The surface covered by this nanobody consists of a helix and the neighbouring strands and loops of an Mth938-like domain-containing protein from Pseudomonadota. Nothing here was measured: every structure and every effect on binding is a computed prediction.

Target sequence: MGMQITQHKPDTPFVIRGYDERSVRLPERELTASFILSAEQLIEDWPPRQVTDLTLDSLAPVFERQPEVVILATGARAIFPRAQLRAEFGSRGIGLEVMAIGAACRTFNVLVSEGRRAVIAVLFP

Starting nanobody: QVQLQESGGGLVQAGGSLRLSCAASGNIDDIFITGWYRQAPGKERELVASILVIGLTRYADSVKGRFTISRDNAKNTVYLQMNSLKPEDTAVYYCAAGDDGLGGSLGLSEAGVKYWGQGTQVTVSS

Backbone model:
Amino acid sequence: MGMQITQHKPDTPFVIRGYDERSVRLPERELTASFILSAEQLIEDWPPRQVTDLTLDSLAPVFERQPEVVILATGARAIFPRAQLRAEFGSRGIGLEVMAIGAACRTFNVLVSEGRRAVIAVLFP
Amino acid sequence: QVQLQESGGGLVQAGGSLRLSCAASGNIDDIFITGWYRQAPGKERELVASILVIGLTRYADSVKGRFTISRDNAKNTVYLQMNSLKPEDTAVYYCAAGDDGLGGSLGLSEAGVKYWGQGTQVTVSS
């Protein structure tokens, strides 16, 4: 399954319009597979489906954004990645926040509206 | 179900300091933003300061530089440190928690408040 990349205009303060347990809605689409989103870029069909699928390779698109903070949405509740993977964020100076999908979407929208370099990565089964 | 318990209010002379506390209990995962509102006699209730779970803060212009909001995640408690108090700060201060949905605001609108504390009186004498 190949990833798809879409660019967004950086002056848009709200990129997420809705969410539920199986989807996230953006202005012109609905996402039902795992994805990575920043103020400028959407990466669709991100291969990981659960936290235990995450690897350094699967996280490379996240690290390439050079964000200040990554919000990792792990479904209905926060499920933390293994300590080795968490340490990789710290070694790069990147904050990692793990949250349920609702808190994650709200936090991402706030960070973008404040002009912060944030990435949200959403895992869907 | 979240309960918010304020403490730390009281009577203080102008120029003095007080520290308000808001301890949260119950289903605290429901809380995204915590803030302090105040209502002076004859005035509308206004947001004074707010803090997100990730530590971002916002202040009303009238209190910038004098008030500091902070959180202690281990105690599930949010604090409002109030310095250089003025008689105009006299009000009932309410702890409030909730979210503004997907609007992207650091502030907590009254419509977004899910839980209110009972309020604590702050009185600043001349």
């Amino acid at each position: 399954m190949g990833m798809q990349i879409t660019q967004h205009k950086p002056d848009t303060p709200f990129v997420i319009r809705g969410y539920d347990e199986r989807s996230v809605r953006l202005p012109e689409r609905e996402l039902t597979a795992s994805f990575i989103l920043s103020a400028e870029q959407l990466i669709e069909d991100w291969p990981p489906r659960q936290v235990t699928d995450l690897t350094l390779d699967s996280l490379a698109p996240v690290f390439e954004r050079q964000p200040e903070v990554v919000i990792l949405a792990t479904g209905a509740r926060a499920i933390f990645p293994r300590a080795q993977l968490r340490a990789e964020f710290g070694s790069r100076g990147i904050g990692l926040e793990v949250m349920a999908i609702g808190a994650a979407c709200r936090t991402f929208n706030v960070l973008v509206s404040e002009g912060r370099r944030a990435v949200i990565a959403v895992l869907f089964p | 179900q979240v309960q918010l318990q304020e403490s730390g209010g009281g009577l203080v002379q102008a120029g003095g300091s007080l520290r308000l506390s808001c301890a949260a209990s119950g289903n605290i995962d429901d809380i995204f933003i915590t803030g302090w509102y105040r209502q002076a006699p004859g005035k509308e209730r206004e947001l004074v300061a707010s803090i997100l779970v990730i530590g971002l803060t916002r202040y009303a212009d009238s209190v910038k530089g004098r008030f500091t909001i902070s959180r202690d995640n281990a105690k599930n408690t949010v604090y409002l440190q109030m310095n250089s108090l003025k008689p105009e700060d006299t009000a009932v201060y309410y702890c409030a928690a909730g979210d503004d949905g997907l609007g992207g605001s650091l502030g907590l609108s009254e419509a977004g408040v899910k839980y209110w504390g009972q309020g604590t009186q702050v009185t600043v004498s001349s």

Residues are numbered sequentially along each chain, without an antibody numbering scheme. Each candidate was made from the working design, the best one so far. At first this was the starting nanobody, which could not be placed reliably on the target.

The first candidate, S105I in CDR3, was predicted to be affinity-lowering. The swap exchanged a small polar side chain for a branched hydrophobic one, but neither version had a dependable pose from which to read a cause.

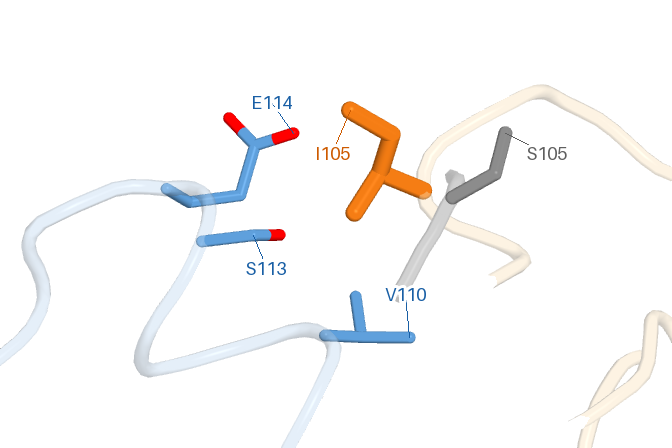
S105I is shown near target V110, S113 and E114, with the old side chain gray, the new one orange and target residues blue. Dashes in these pictures mark polar contacts in a single prediction; the description keeps to bonds found in a majority of the models.

With F32L in CDR1, I54T and L56F in CDR2, and G103Y in CDR3, the binder's modelled hold on the target loosened. Its placement remained uncertain, and no single swap could be blamed.

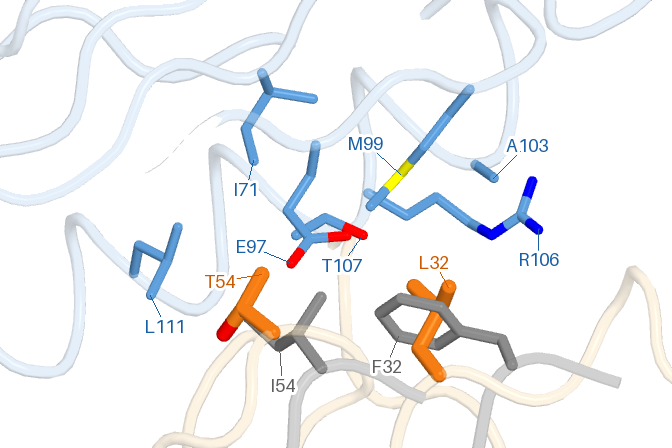
I54T and F32L are shown with target E97, R106, T107 and L111.

With L52Q and L56F in CDR2 and G101Y and L102Y in CDR3, the predicted association seemed to deteriorate. Aromatic rings offer broad packing surfaces, yet no definite binding mode emerged.

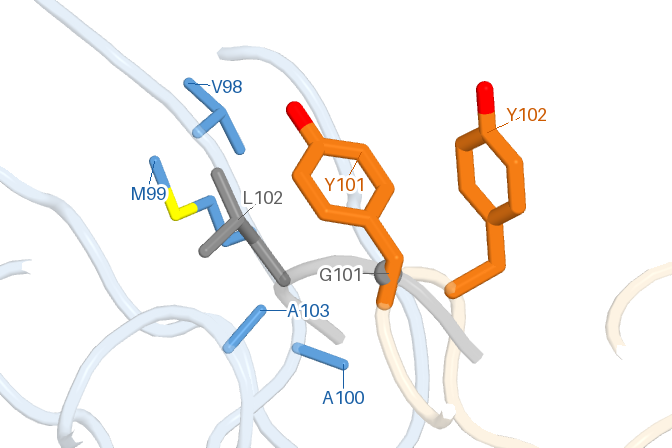
L102Y and G101Y are shown near target M99 and A103, with the old binder laid onto the new pose.

The affinity computed for the CDR3 swaps D99Y, G101Y, L102I and L106P trailed that of the working design. Again there were no trustworthy contacts to interpret, and the starting sequence stayed.

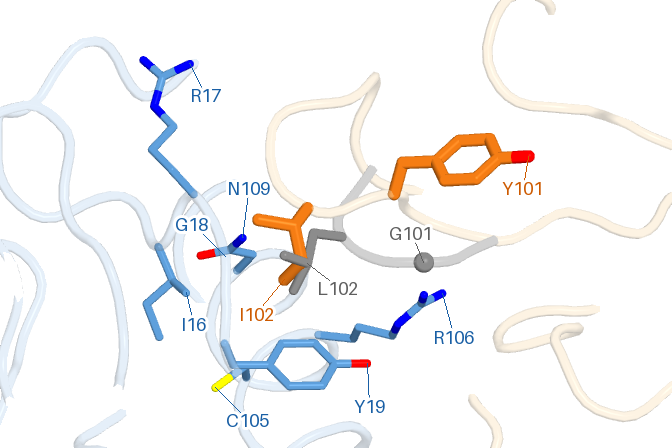
L102I and G101Y are shown with target I16, Y19, R106 and N109.

Relative to the working design, L52I in CDR2 greatly strengthened the predicted association and was kept. The previously unsettled binder now took a defined pose, with I52 against V110 of the target helix. Isoleucine is the same size as leucine but branches nearer the backbone, so the gain probably came from shape, through a better fit or a steadier CDR2.

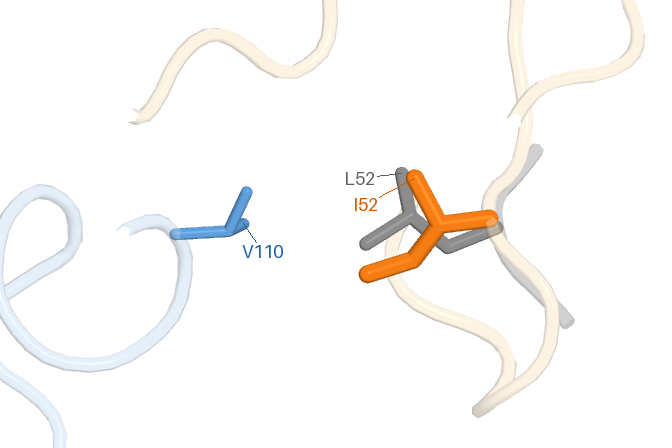
L52I is shown beside target V110.

The I54D candidate's engagement with the target was predicted to fade sharply. In CDR2, I54 had rested against target E97, T107 and L111; with aspartate, the pose became uncertain. The swap plausibly both removed hydrophobic packing and brought a negative charge up to the acidic E97.

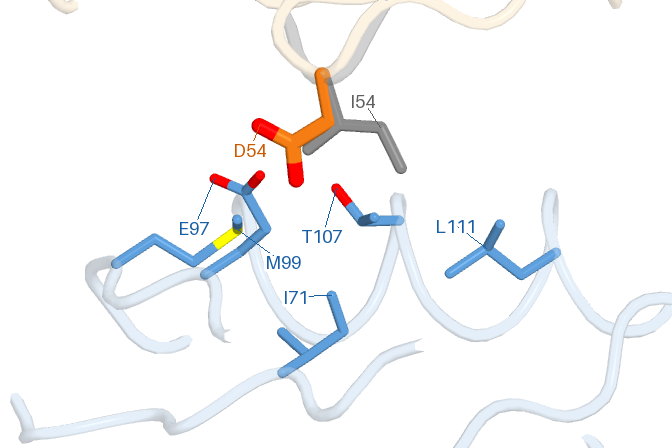
I54D is laid onto the earlier design's pose, near target E97, T107 and L111.

The candidate combining L102F, G104N, S105G and L106H in CDR3 was computed to be strongly affinity-lowering. Binder L102 had nestled between target I16, R17, G18 and Y19 and the helix residues C105 and R106, with a backbone hydrogen bond to N109. Further along the loop, G104 had made a backbone hydrogen bond to target S113, S105 had grazed V110, and L106 had lain against V110 and E114. Changing them together left no reliable pose, suggesting that this stretch served as an anchor.

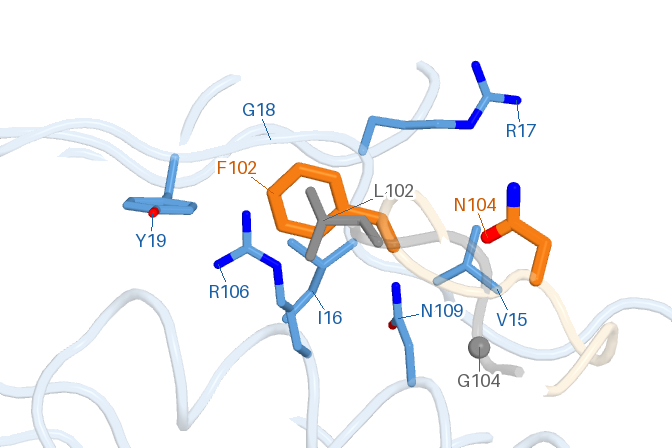
L102F and G104N are shown with target I16, Y19, R106 and N109.

With I52L, D99S, G101S and L102S, the predicted hold loosened greatly, and the binder lost its defined placement. The serines removed the side chain of L102 and the salt bridge from binder D99 to target R106, a residue G101 had only brushed. However, leucine at 52 had already been poorly placed in the starting design, so the reversion alone might account for the loss.

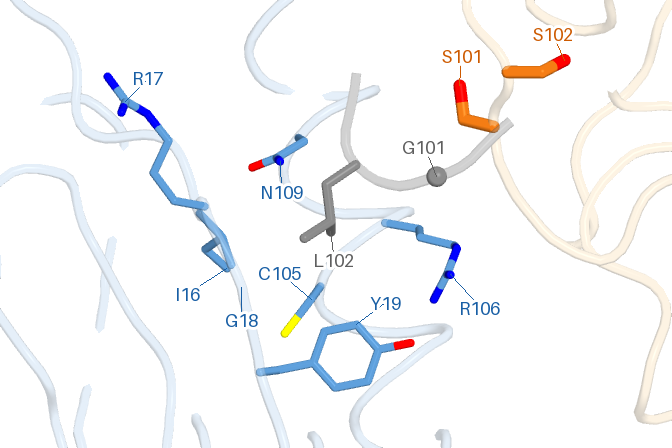
L102S and G101S are laid onto the earlier design's pose, near target Y19, C105 and R106.

With G101R alone, the modelled association seemed to deteriorate severely. Glycine had made only glancing contact with target R106, and arginine left the pose unresolved. A long cationic side chain may have crowded or repelled R106, or the loop may have needed glycine's backbone freedom.

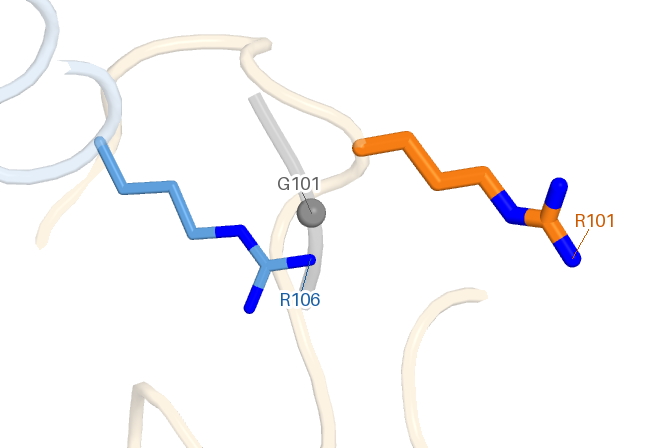
G101R is shown beside target R106.

The predicted affinity conferred by T57A in CDR2 and G103T in CDR3 exceeded that of the working design, and both swaps were carried forward. Neither position touched the target consistently before or after, so contacts did not explain the gain or show which swap supplied it.

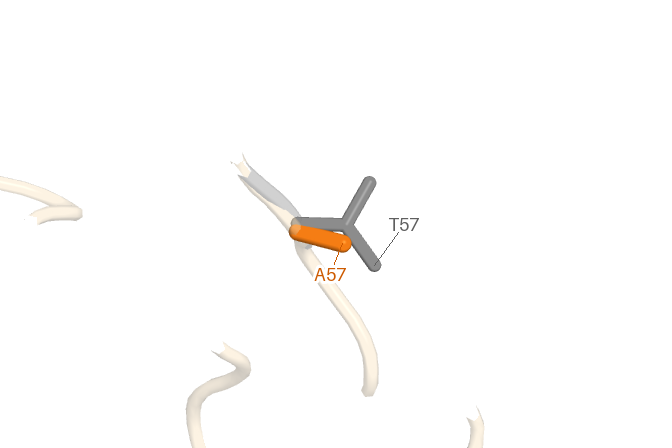
T57A is shown with no target residue close enough to draw.

Relative to this new working design, G112K in CDR3 strengthened the computed association and was also kept. Like the glycine, the lysine made no lasting contact with the target. An indirect effect on loop conformation or overall charge was possible.

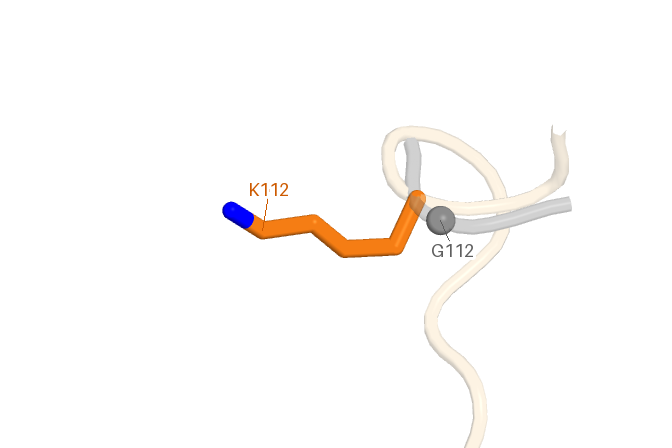
G112K is shown with no target residue within drawing range.

With V53E in CDR2, the binder's predicted engagement remained about steady, and the swap was not adopted. Valine had just reached target T107, whereas glutamate found no regular partner. That marginal contact apparently contributed little.

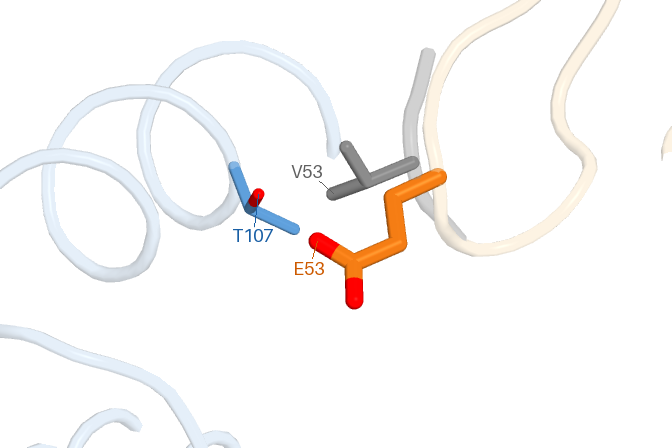
V53E is shown near target T107.

The candidate carrying A57T, L102G, S105R and V113A was predicted to be strongly affinity-lowering, and it had no dependable pose. Binder A57 and V113 had lacked stable target contacts, and S105 had only skimmed target V110. Removing L102 from its niche between strand and helix was therefore the likeliest cause, although that swap was not isolated.

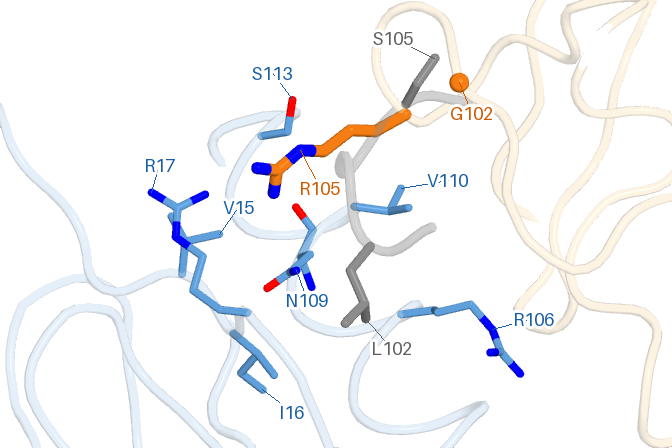
L102G and S105R are laid onto the earlier design's pose, near target I16, R106, N109 and V110.

With I52F and L102G, the modelled hold again loosened greatly, and the binder could no longer be placed with confidence. Phenylalanine may have been too bulky where I52 met target V110, while glycine had no side chain to fill the space L102 had occupied. Either could have been responsible.

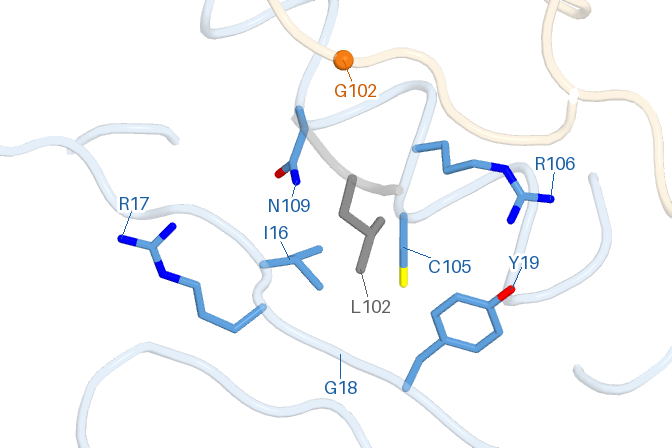
L102G is laid onto the earlier design's pose, near target I16, Y19, C105 and R106.

With F32W, L56A, G104L and S105L, the predicted association seemed to deteriorate steeply, though a defined pose survived. Binder F32 had lain against target R106, T107 and V110; tryptophan lay against A103, R106 and V110 and hydrogen-bonded to T107. Binder position 56 made only light contacts either way, and L105 pressed against target N109 and V110, where serine had merely grazed V110. However, the backbone hydrogen bonds from binder G104 to target S113 and from binder L102 to target N109 both disappeared. The new packing apparently could not make up for a poorly seated CDR3 backbone.

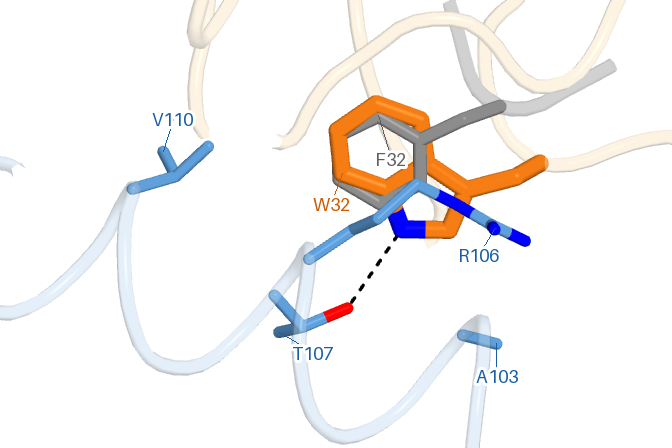
F32W is shown with target A103, R106, T107 and V110.

The affinity computed for V53E and R58Y in CDR2, together with D100N and G107E in CDR3, exceeded that of the working design, and all four were kept. Position 53 traded a faint contact with target T107 for one with M99, while the others had no persistent target contact in either form. The contacts thus left the gain unexplained. Since V53E alone had been about neutral, the benefit probably required at least one of its companions.

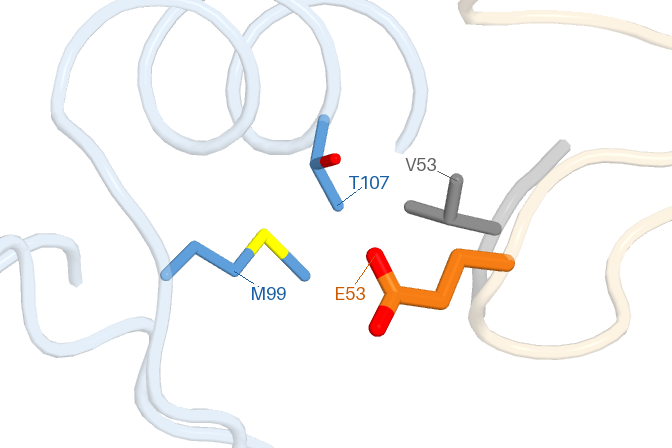
V53E is shown with target M99 and T107.

Relative to the working design, G104N and S105V in CDR3 greatly weakened the predicted association. N104 retained the backbone hydrogen bond to target S113 and added packing against N109 and S113, while V105 lost only serine's slight touch on target V110. These changes did not account for so large a drop. Replacing a flexible glycine and setting a beta-branched residue next to it may have strained the loop.

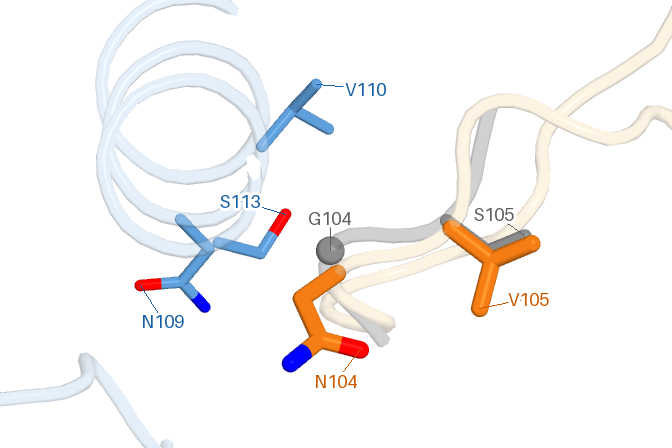
G104N and S105V are shown with target N109, V110 and S113.

The best design overall carried L52I, V53E, T57A, R58Y, D100N, G103T, G107E and G112K. It had a confidently modelled interface and was predicted to bind far better than the starting nanobody.

Final nanobody: QVQLQESGGGLVQAGGSLRLSCAASGNIDDIFITGWYRQAPGKERELVASIIEIGLAYYADSVKGRFTISRDNAKNTVYLQMNSLKPEDTAVYYCAAGDNGLTGSLELSEAKVKYWGQGTQVTVSS

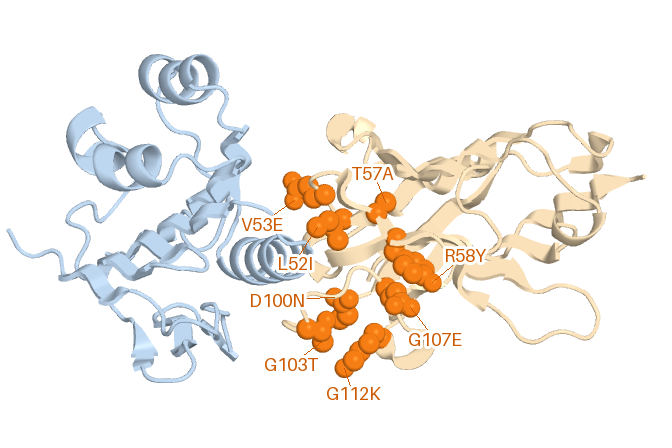
The whole final complex is shown with the target pale blue, the binder pale orange and side chains that differ from the start as orange spheres.

Against this target, the predictions favored hydrophobic side chains fitted along the helix: binder F32 on target R106, T107 and V110, I52 on V110, I54 on T107, L111 and the strand residue E97, L56 on L111, and L106 on V110 and E114. Single swaps gave the clearest evidence, favoring isoleucine over leucine at 52 and over aspartate at 54. In CDR3, the favored arrangement had leucine at 102 lodged between strand and helix, aspartate at 99 paired with target R106, and backbone hydrogen bonds from 102 and 104 to target N109 and S113. These CDR3 preferences were less certain, because they rested on combined swaps.

The predictions also favored keeping G101, G104 and S105 small. They disfavored arginine at 101 beside target R106, negative charge at 54 beside target E97, and every candidate that replaced L102. Extra bulk at 104 and 105 accompanied predicted losses even when it added contacts. Once the pose was established, the predicted gains came from positions at or beyond the edge of the interface, with its core left intact.